User: The target is an Activator of Hsp90 ATPase homologue 1/2-like C-terminal domain-containing protein.

Target sequence: MKSIQQKYIINAPLAKVWQALVDPSLIEDWGGGPAKMGDQAGFEFELWGGDIYGKNIEVVPQSKLVQEWTAGEWNQPSKVTLTLSGKGNKTTVELLHEDVPDGETLEFEDGWKTNYLGPLKEYAENFL

Starting nanobody, numbered sequentially: EVQLVESGGGLVQAGGSLRLSCVASGITIRGRTLAWYRQPPGNERDWVATIGPFRIKYADSVKGRFTVSRDNAKNTLYLQMNSLEPEDTATYYCWDEETDIWGQGTLVTVSS

Co-folded model of the target and the binder:
């Protein structure tokens, strides 16, 4: 099991970046759909039509989102922590993704950049 | 409307290589789950490989020889086929999971 750490500086307001994480319509707009997502602990979510699924564990609005993540038939979920901070038109998002199965870490590292937080950053900066 | 158009098939000698393309229109392929299937002459379609937002999976029979990739700027899915064998002879199709749309296929013939 391995961990992934990434940091993004997004030139958009914190509230807008938060909505891009938890609003299924916005998730579909930046490319994470079909999506089921909500902003409450215990919510069972799906991204990319269920290619990624799991549960919200902790939700602190505009500050912290902790999720269990499962892909395919994993033996146990991984843990995703997204921490947001910032003021004005700048938001910092820090990713920690723990318990990623060995052999999938490089693909997940790239997927976060190419298909999730990268597109989310572009979307928030250009359409919000 | 969604369209997938395969190309790059042809005749190749055993041990050779070939690169197939699947150009998508009506959808943006970034992050989508897309797949390659193949149908050998007189047989059913067999799964070859799937590329998702975070994972790429291959059938055991092609693992280590075939590589799936995508070029988001060209909206194109690729299948790089190396070390080809006569058993790889088939019509190759790309498939989009969300829409359940198939391409029309491209024929690959591997001669001994």

Model: All structures and outcomes here come from computational prediction rather than measurement.

User: What does p.Thr33Val do in the nanobody's CDR1?

Model: Predicted binding is greatly improved. Thr33 hydrogen-bonds to the target's Asp51, while valine, similar in shape but nonpolar, simply rests against it. The binder's Arg30 also loses a hydrogen bond to the backbone of target Thr114, and binder Glu97 no longer sits close to Asp51. Relief of that repulsion between negative charges may contribute to the gain. This becomes the best design so far.

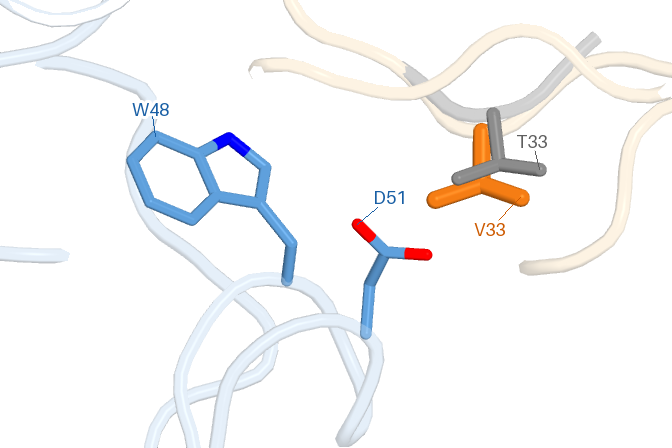
The change p.Thr33Val beside target Trp48 and Asp51, with the old side chain gray, the new one orange and target residues blue. Each close-up shows one of several predicted models, with close polar atoms joined by dashes; the description keeps to bonds found in a majority of the models.

User: With Val33 in place, what about p.Arg55Tyr in CDR2?

Model: The predicted effect is strongly negative. Arg55 forms a salt bridge with the target's Glu104, hydrogen-bonds to the backbone of Ala71 and lies against Phe108. With tyrosine, the nanobody adopts a different pose and this residue meets target Glu107 instead. A neutral ring cannot replace the charge pairing, which may explain the shift. Arg55 stays.

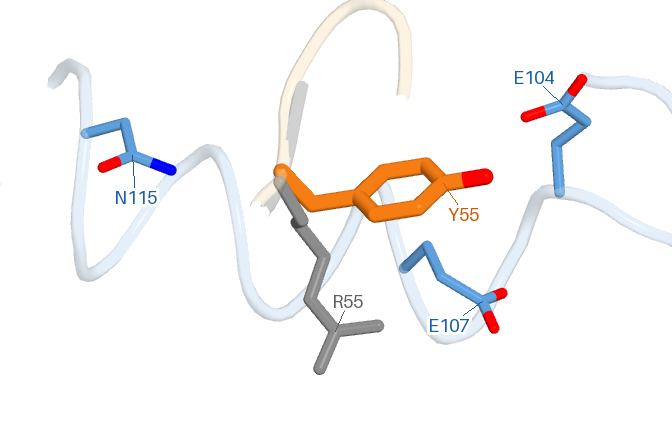
The change p.Arg55Tyr with target Glu104, Glu107 and Asn115, the old binder overlaid on the new pose.

User: And p.Ile56Val, one position along?

Model: It is predicted to be tolerated, with essentially no difference. Both side chains only graze the target's Glu107, so removing one carbon probably takes little from the interface. The best design so far keeps Ile56.

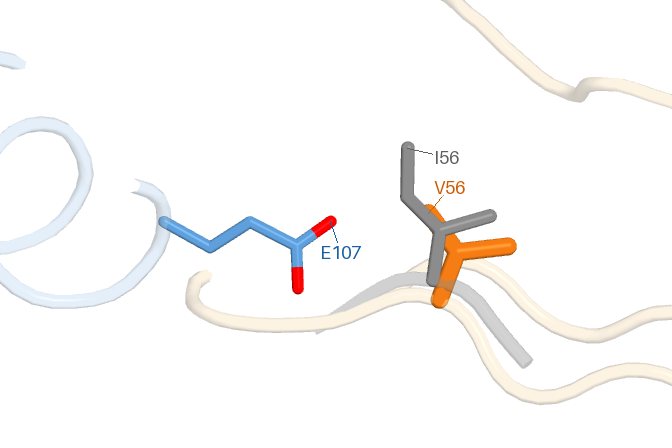
The change p.Ile56Val near target Glu107.

User: How does p.Val33Asn compare?

Model: Predicted binding is reduced. Asparagine lies against the target's Asp51 as valine does, without gaining a hydrogen bond, and the binder's Arg55 loses its bond to the backbone of target Ala71. Since valine outperforms both threonine and asparagine, this spot seems to prefer a small nonpolar group despite the neighboring acid. Val33 remains.

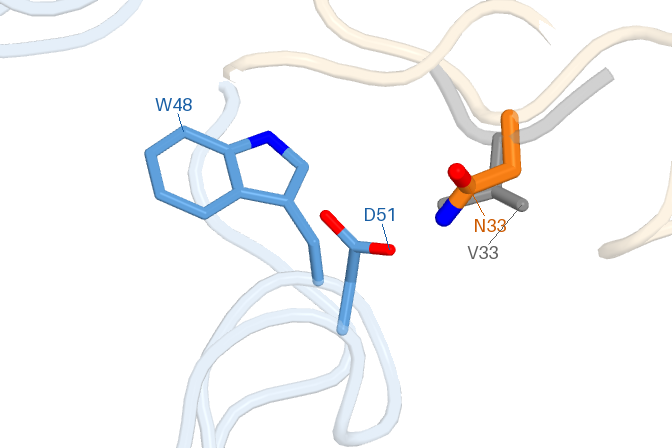
The change p.Val33Asn beside target Trp48 and Asp51.

User: What happens with p.Gly31Arg in CDR1?

Model: It is predicted to destabilize the complex severely. The binder's Gly31 hydrogen-bonds through its backbone to Asn115, on a target helix. Arginine touches Asn115 and Pro119 and bonds to the backbone of Thr114, but the original hydrogen bond is gone. The loop may need glycine's small size and flexibility to sit properly against this helix, so Gly31 is retained.

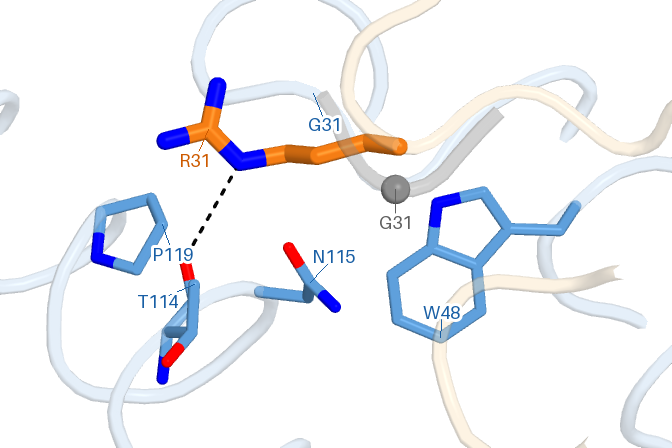
The binder change p.Gly31Arg with the target's Gly31, Trp48, Thr114, Asn115 and Pro119.

User: What about its neighbor, with p.Arg30His?

Model: Predicted binding is sharply reduced. Arg30 only brushes the target's Thr114, Asn115 and Pro119, whereas histidine hydrogen-bonds to Asn115 and the backbone of Thr114. Binder Lys57 also gains a salt bridge with target Glu73. However, binder Gly31 again loses its backbone bond to Asn115, which may matter more than those additions. The change is dropped.

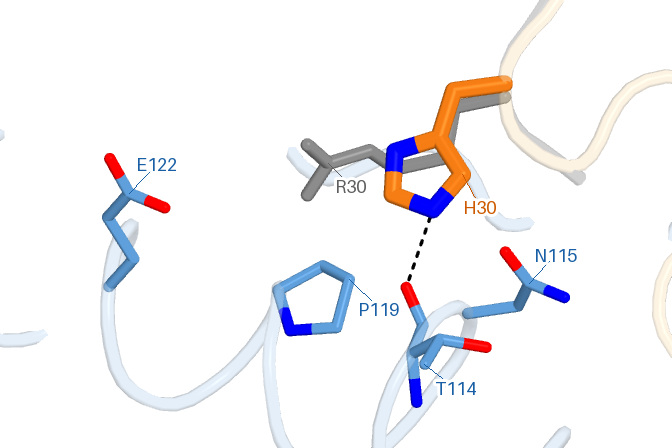
The change p.Arg30His with target Thr114, Asn115, Pro119 and Glu122.

User: And p.Arg30Tyr at the same position?

Model: This is predicted to be highly damaging. The nanobody cannot be placed reliably on the target, so there are no trustworthy new contacts to compare. Arginine's light contacts do not explain so large a loss, although both ring replacements suggest that a flexible, positive side chain suits this position better. Arg30 stays.

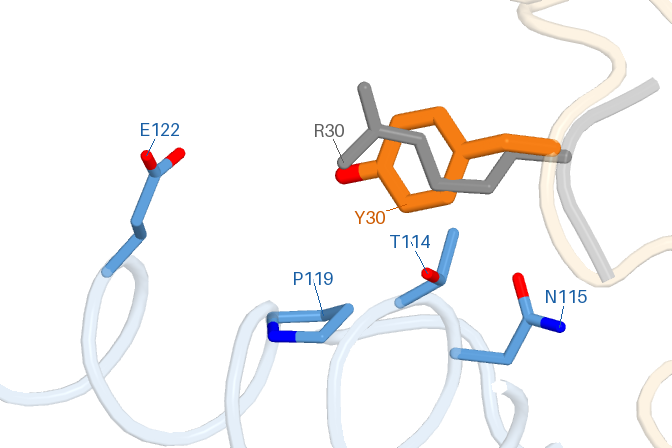
The change p.Arg30Tyr with target Thr114, Asn115, Pro119 and Glu122.

User: Back in CDR2, what does p.Pro53Phe do?

Model: The change is predicted to destabilize the complex greatly. Pro53 nestles against the target's Trp48, Asp51 and Asn115, and its backbone hydrogen-bonds to Asn115. With phenylalanine, no dependable binding arrangement emerges. The large ring probably does not fit the space that proline occupies, and the best design so far keeps Pro53.

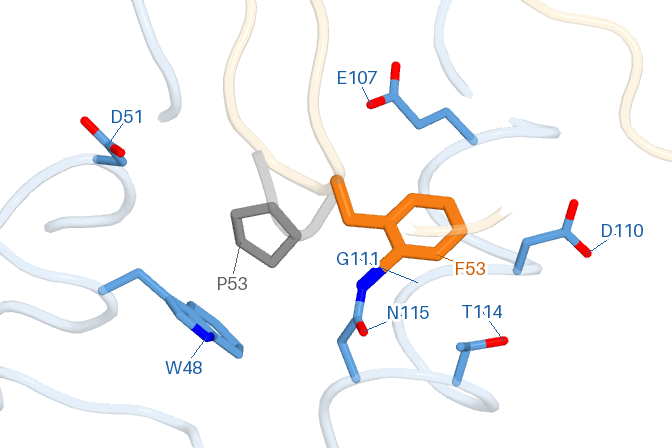
The change p.Pro53Phe with target Trp48, Asp51, Glu107, Asp110, Gly111, Thr114 and Asn115.

User: How does p.Phe54Ile fare?

Model: Predicted binding is drastically reduced. Phe54 sits in a largely aromatic pocket formed by the target's Trp48, Ile52, Trp69, Phe108, Gly111, Trp112 and Tyr116. With isoleucine, the nanobody's placement becomes uncertain. Isoleucine is hydrophobic too, but its shorter, branched shape probably cannot fill the pocket as a flat ring does. Phe54 is kept.

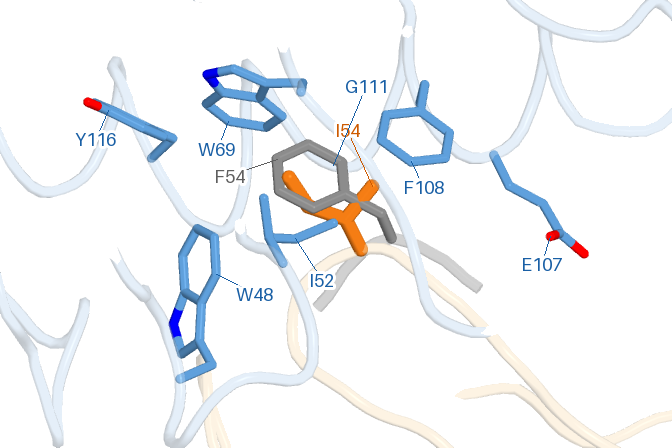
The change p.Phe54Ile with target Trp48, Ile52, Trp69, Glu107, Phe108, Gly111 and Tyr116.

User: What about p.Glu98Trp in CDR3?

Model: It is predicted to be advantageous. Glu98 touches only the target's Pro34, while tryptophan spreads across Glu28, Gly33 and Pro34. A broad ring suits the exposed surface of a glycine and proline loop, and that wider coverage is a plausible source of the gain. The binder's Arg30 also picks up a salt bridge with target Glu122. The best design so far now carries Val33 and Trp98.

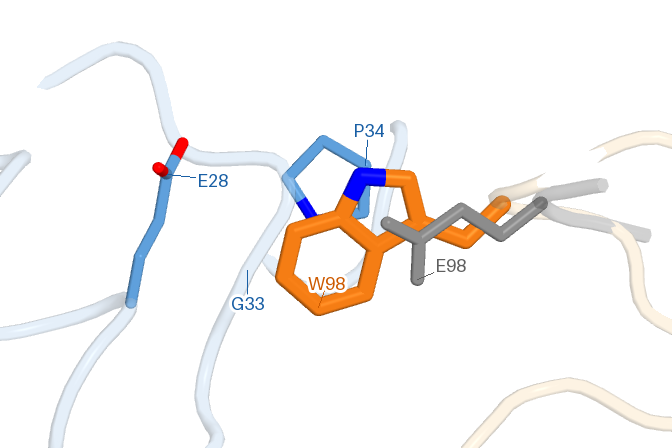
The change p.Glu98Trp with target Glu28, Gly33 and Pro34.

User: On that background, what does p.Arg55Gly do?

Model: The predicted effect is negative, and large. Removing the side chain loses the salt bridge to the target's Glu104 and the contacts with Ala71 and Phe108, leaving only a faint touch on Glu107. Together with the tyrosine result, this suggests that the position needs both reach and positive charge. Arg55 is retained.

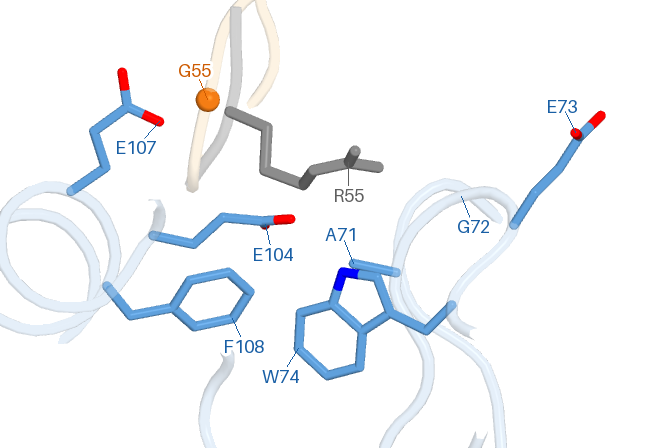
The change p.Arg55Gly with target Ala71, Gly72, Glu73, Trp74, Glu104, Glu107 and Phe108.

User: And p.Pro53Ala?

Model: Predicted binding is essentially unchanged. Like proline, alanine lies against the target's Trp48 and Asn115 and makes the backbone hydrogen bond to Asn115. Given the phenylalanine result, compact size appears to matter more here than proline's rigid ring. With no clear gain, Pro53 stays.

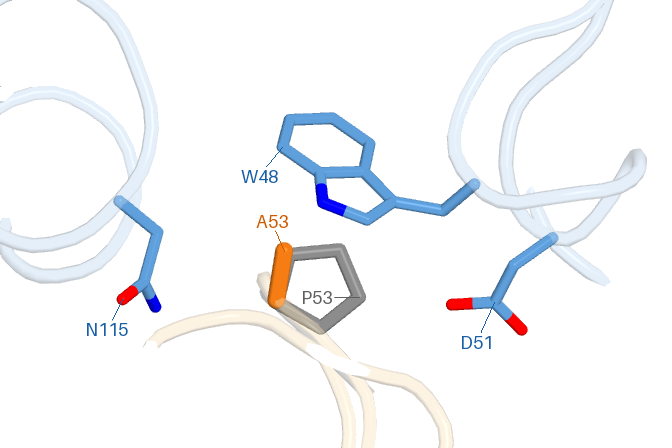
The change p.Pro53Ala with target Trp48, Asp51 and Asn115.

User: What happens with p.Trp98Lys?

Model: It is predicted to destabilize the complex substantially. Lysine forms a salt bridge with the target's Glu28 and still touches Pro34, but gives up tryptophan's contact with Gly33. An exposed charge pair competes with water and apparently cannot make up for the ring's broad surface. Tryptophan outperforms both charged residues at this position and remains.

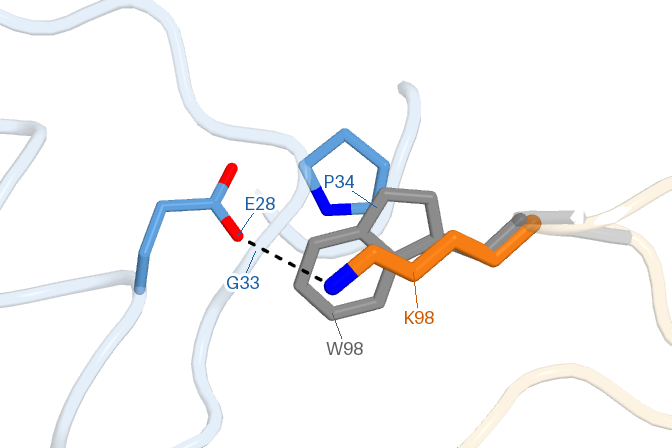
The change p.Trp98Lys with target Glu28, Gly33 and Pro34.

User: How about p.Lys57Tyr in CDR2?

Model: Predicted binding is improved. Lys57 makes only glancing contact with the target's Glu73, whereas tyrosine settles against Gly72 in the same loop. Glycine leaves its backbone accessible to a flat ring, which may account for the benefit. The gain comes even though binder Arg30 loses its salt bridge to target Glu122. Tyr57 joins Val33 and Trp98 in the best design so far.

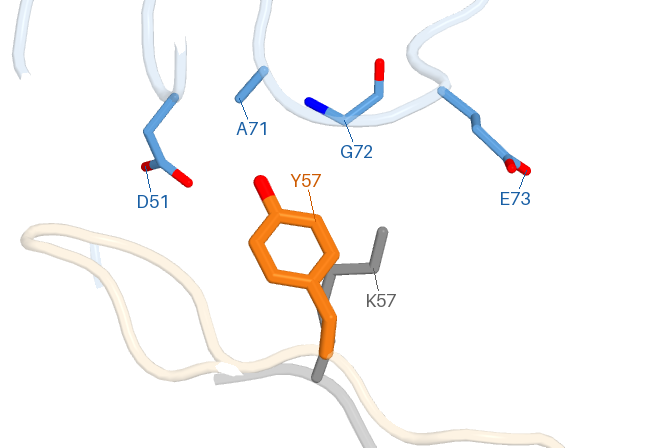
The change p.Lys57Tyr with target Asp51, Ala71, Gly72 and Glu73.

User: What does p.Phe54Tyr do to that design?

Model: It is predicted to be severely damaging. Phenylalanine's fit among the target's Trp48, Trp69, Phe108 and their neighbors gives way to a complex that cannot be modelled reliably. Tyrosine adds only a hydroxyl, but the pocket may have neither room nor a hydrogen-bonding partner for it. Phe54 stays.

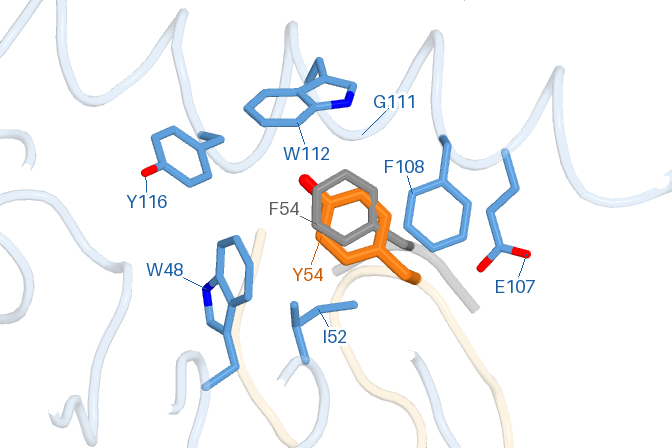
The change p.Phe54Tyr with target Trp48, Ile52, Glu107, Phe108, Gly111, Trp112 and Tyr116.

User: And p.Arg55Lys?

Model: The predicted effect is about neutral. Lysine keeps the salt bridge with the target's Glu104 and the contacts with Ala71 and Phe108, though not the hydrogen bond to the Ala71 backbone. Binder Arg30 also comes to rest against target Thr114. A long, positive side chain therefore seems sufficient, with that hydrogen bond dispensable. The change offers no clear advantage and is not carried forward.

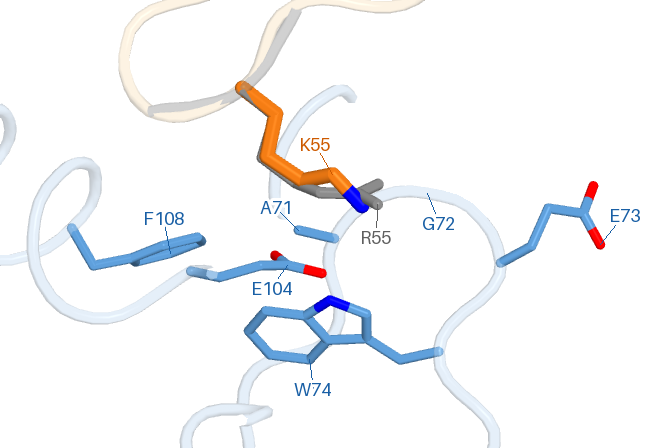
The change p.Arg55Lys with target Ala71, Gly72, Glu73, Trp74, Glu104 and Phe108.

User: Which design is best overall?

Model: The one combining p.Thr33Val, p.Lys57Tyr and p.Glu98Trp. Its predicted binding is greatly improved over the start, and its interface is modelled with confidence.

Final sequence: EVQLVESGGGLVQAGGSLRLSCVASGITIRGRVLAWYRQPPGNERDWVATIGPFRIYYADSVKGRFTVSRDNAKNTLYLQMNSLEPEDTATYYCWDEWTDIWGQGTLVTVSS

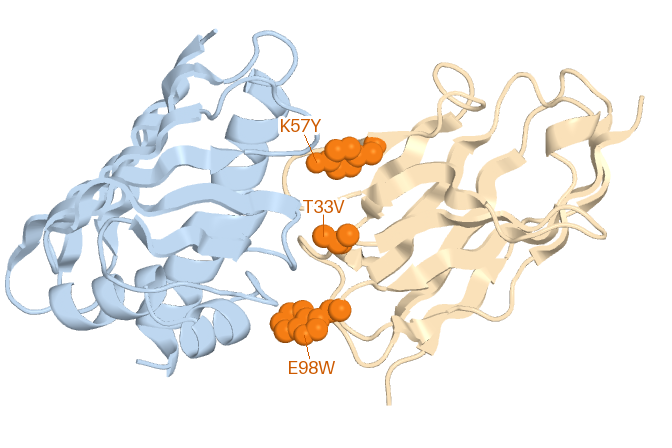
The whole final complex, with the target pale blue, the binder pale orange and the side chains that differ from the start as orange spheres.

User: What does this target want from a binder?

Model: The predictions favor a CDR2 anchor, with Phe54 filling the target's aromatic pocket. On one side, position 53 should be compact, proline or alanine, with its backbone bonded to target Asn115. On the other, position 55 should be arginine or lysine, reaching target Glu104. Position 56 accepts isoleucine or valine.

In CDR1, they favor Gly31, whose backbone bonds to target Trp48 and Asn115 in the final model, and nonpolar Val33 against target Asp51. Aromatic rings extend the interface over the target's loops, with binder Tyr57 on Gly72 and binder Trp98 across Glu28, Gly33 and Pro34.

The predictions argue against even conservative replacements of Phe54, bulk at 31 or 53, rings in place of Arg30, polar residues at 33, loss of the positive charge at 55, and charged residues at 98. An added hydrogen bond or salt bridge is not expected to help if it comes at the cost of this close fit.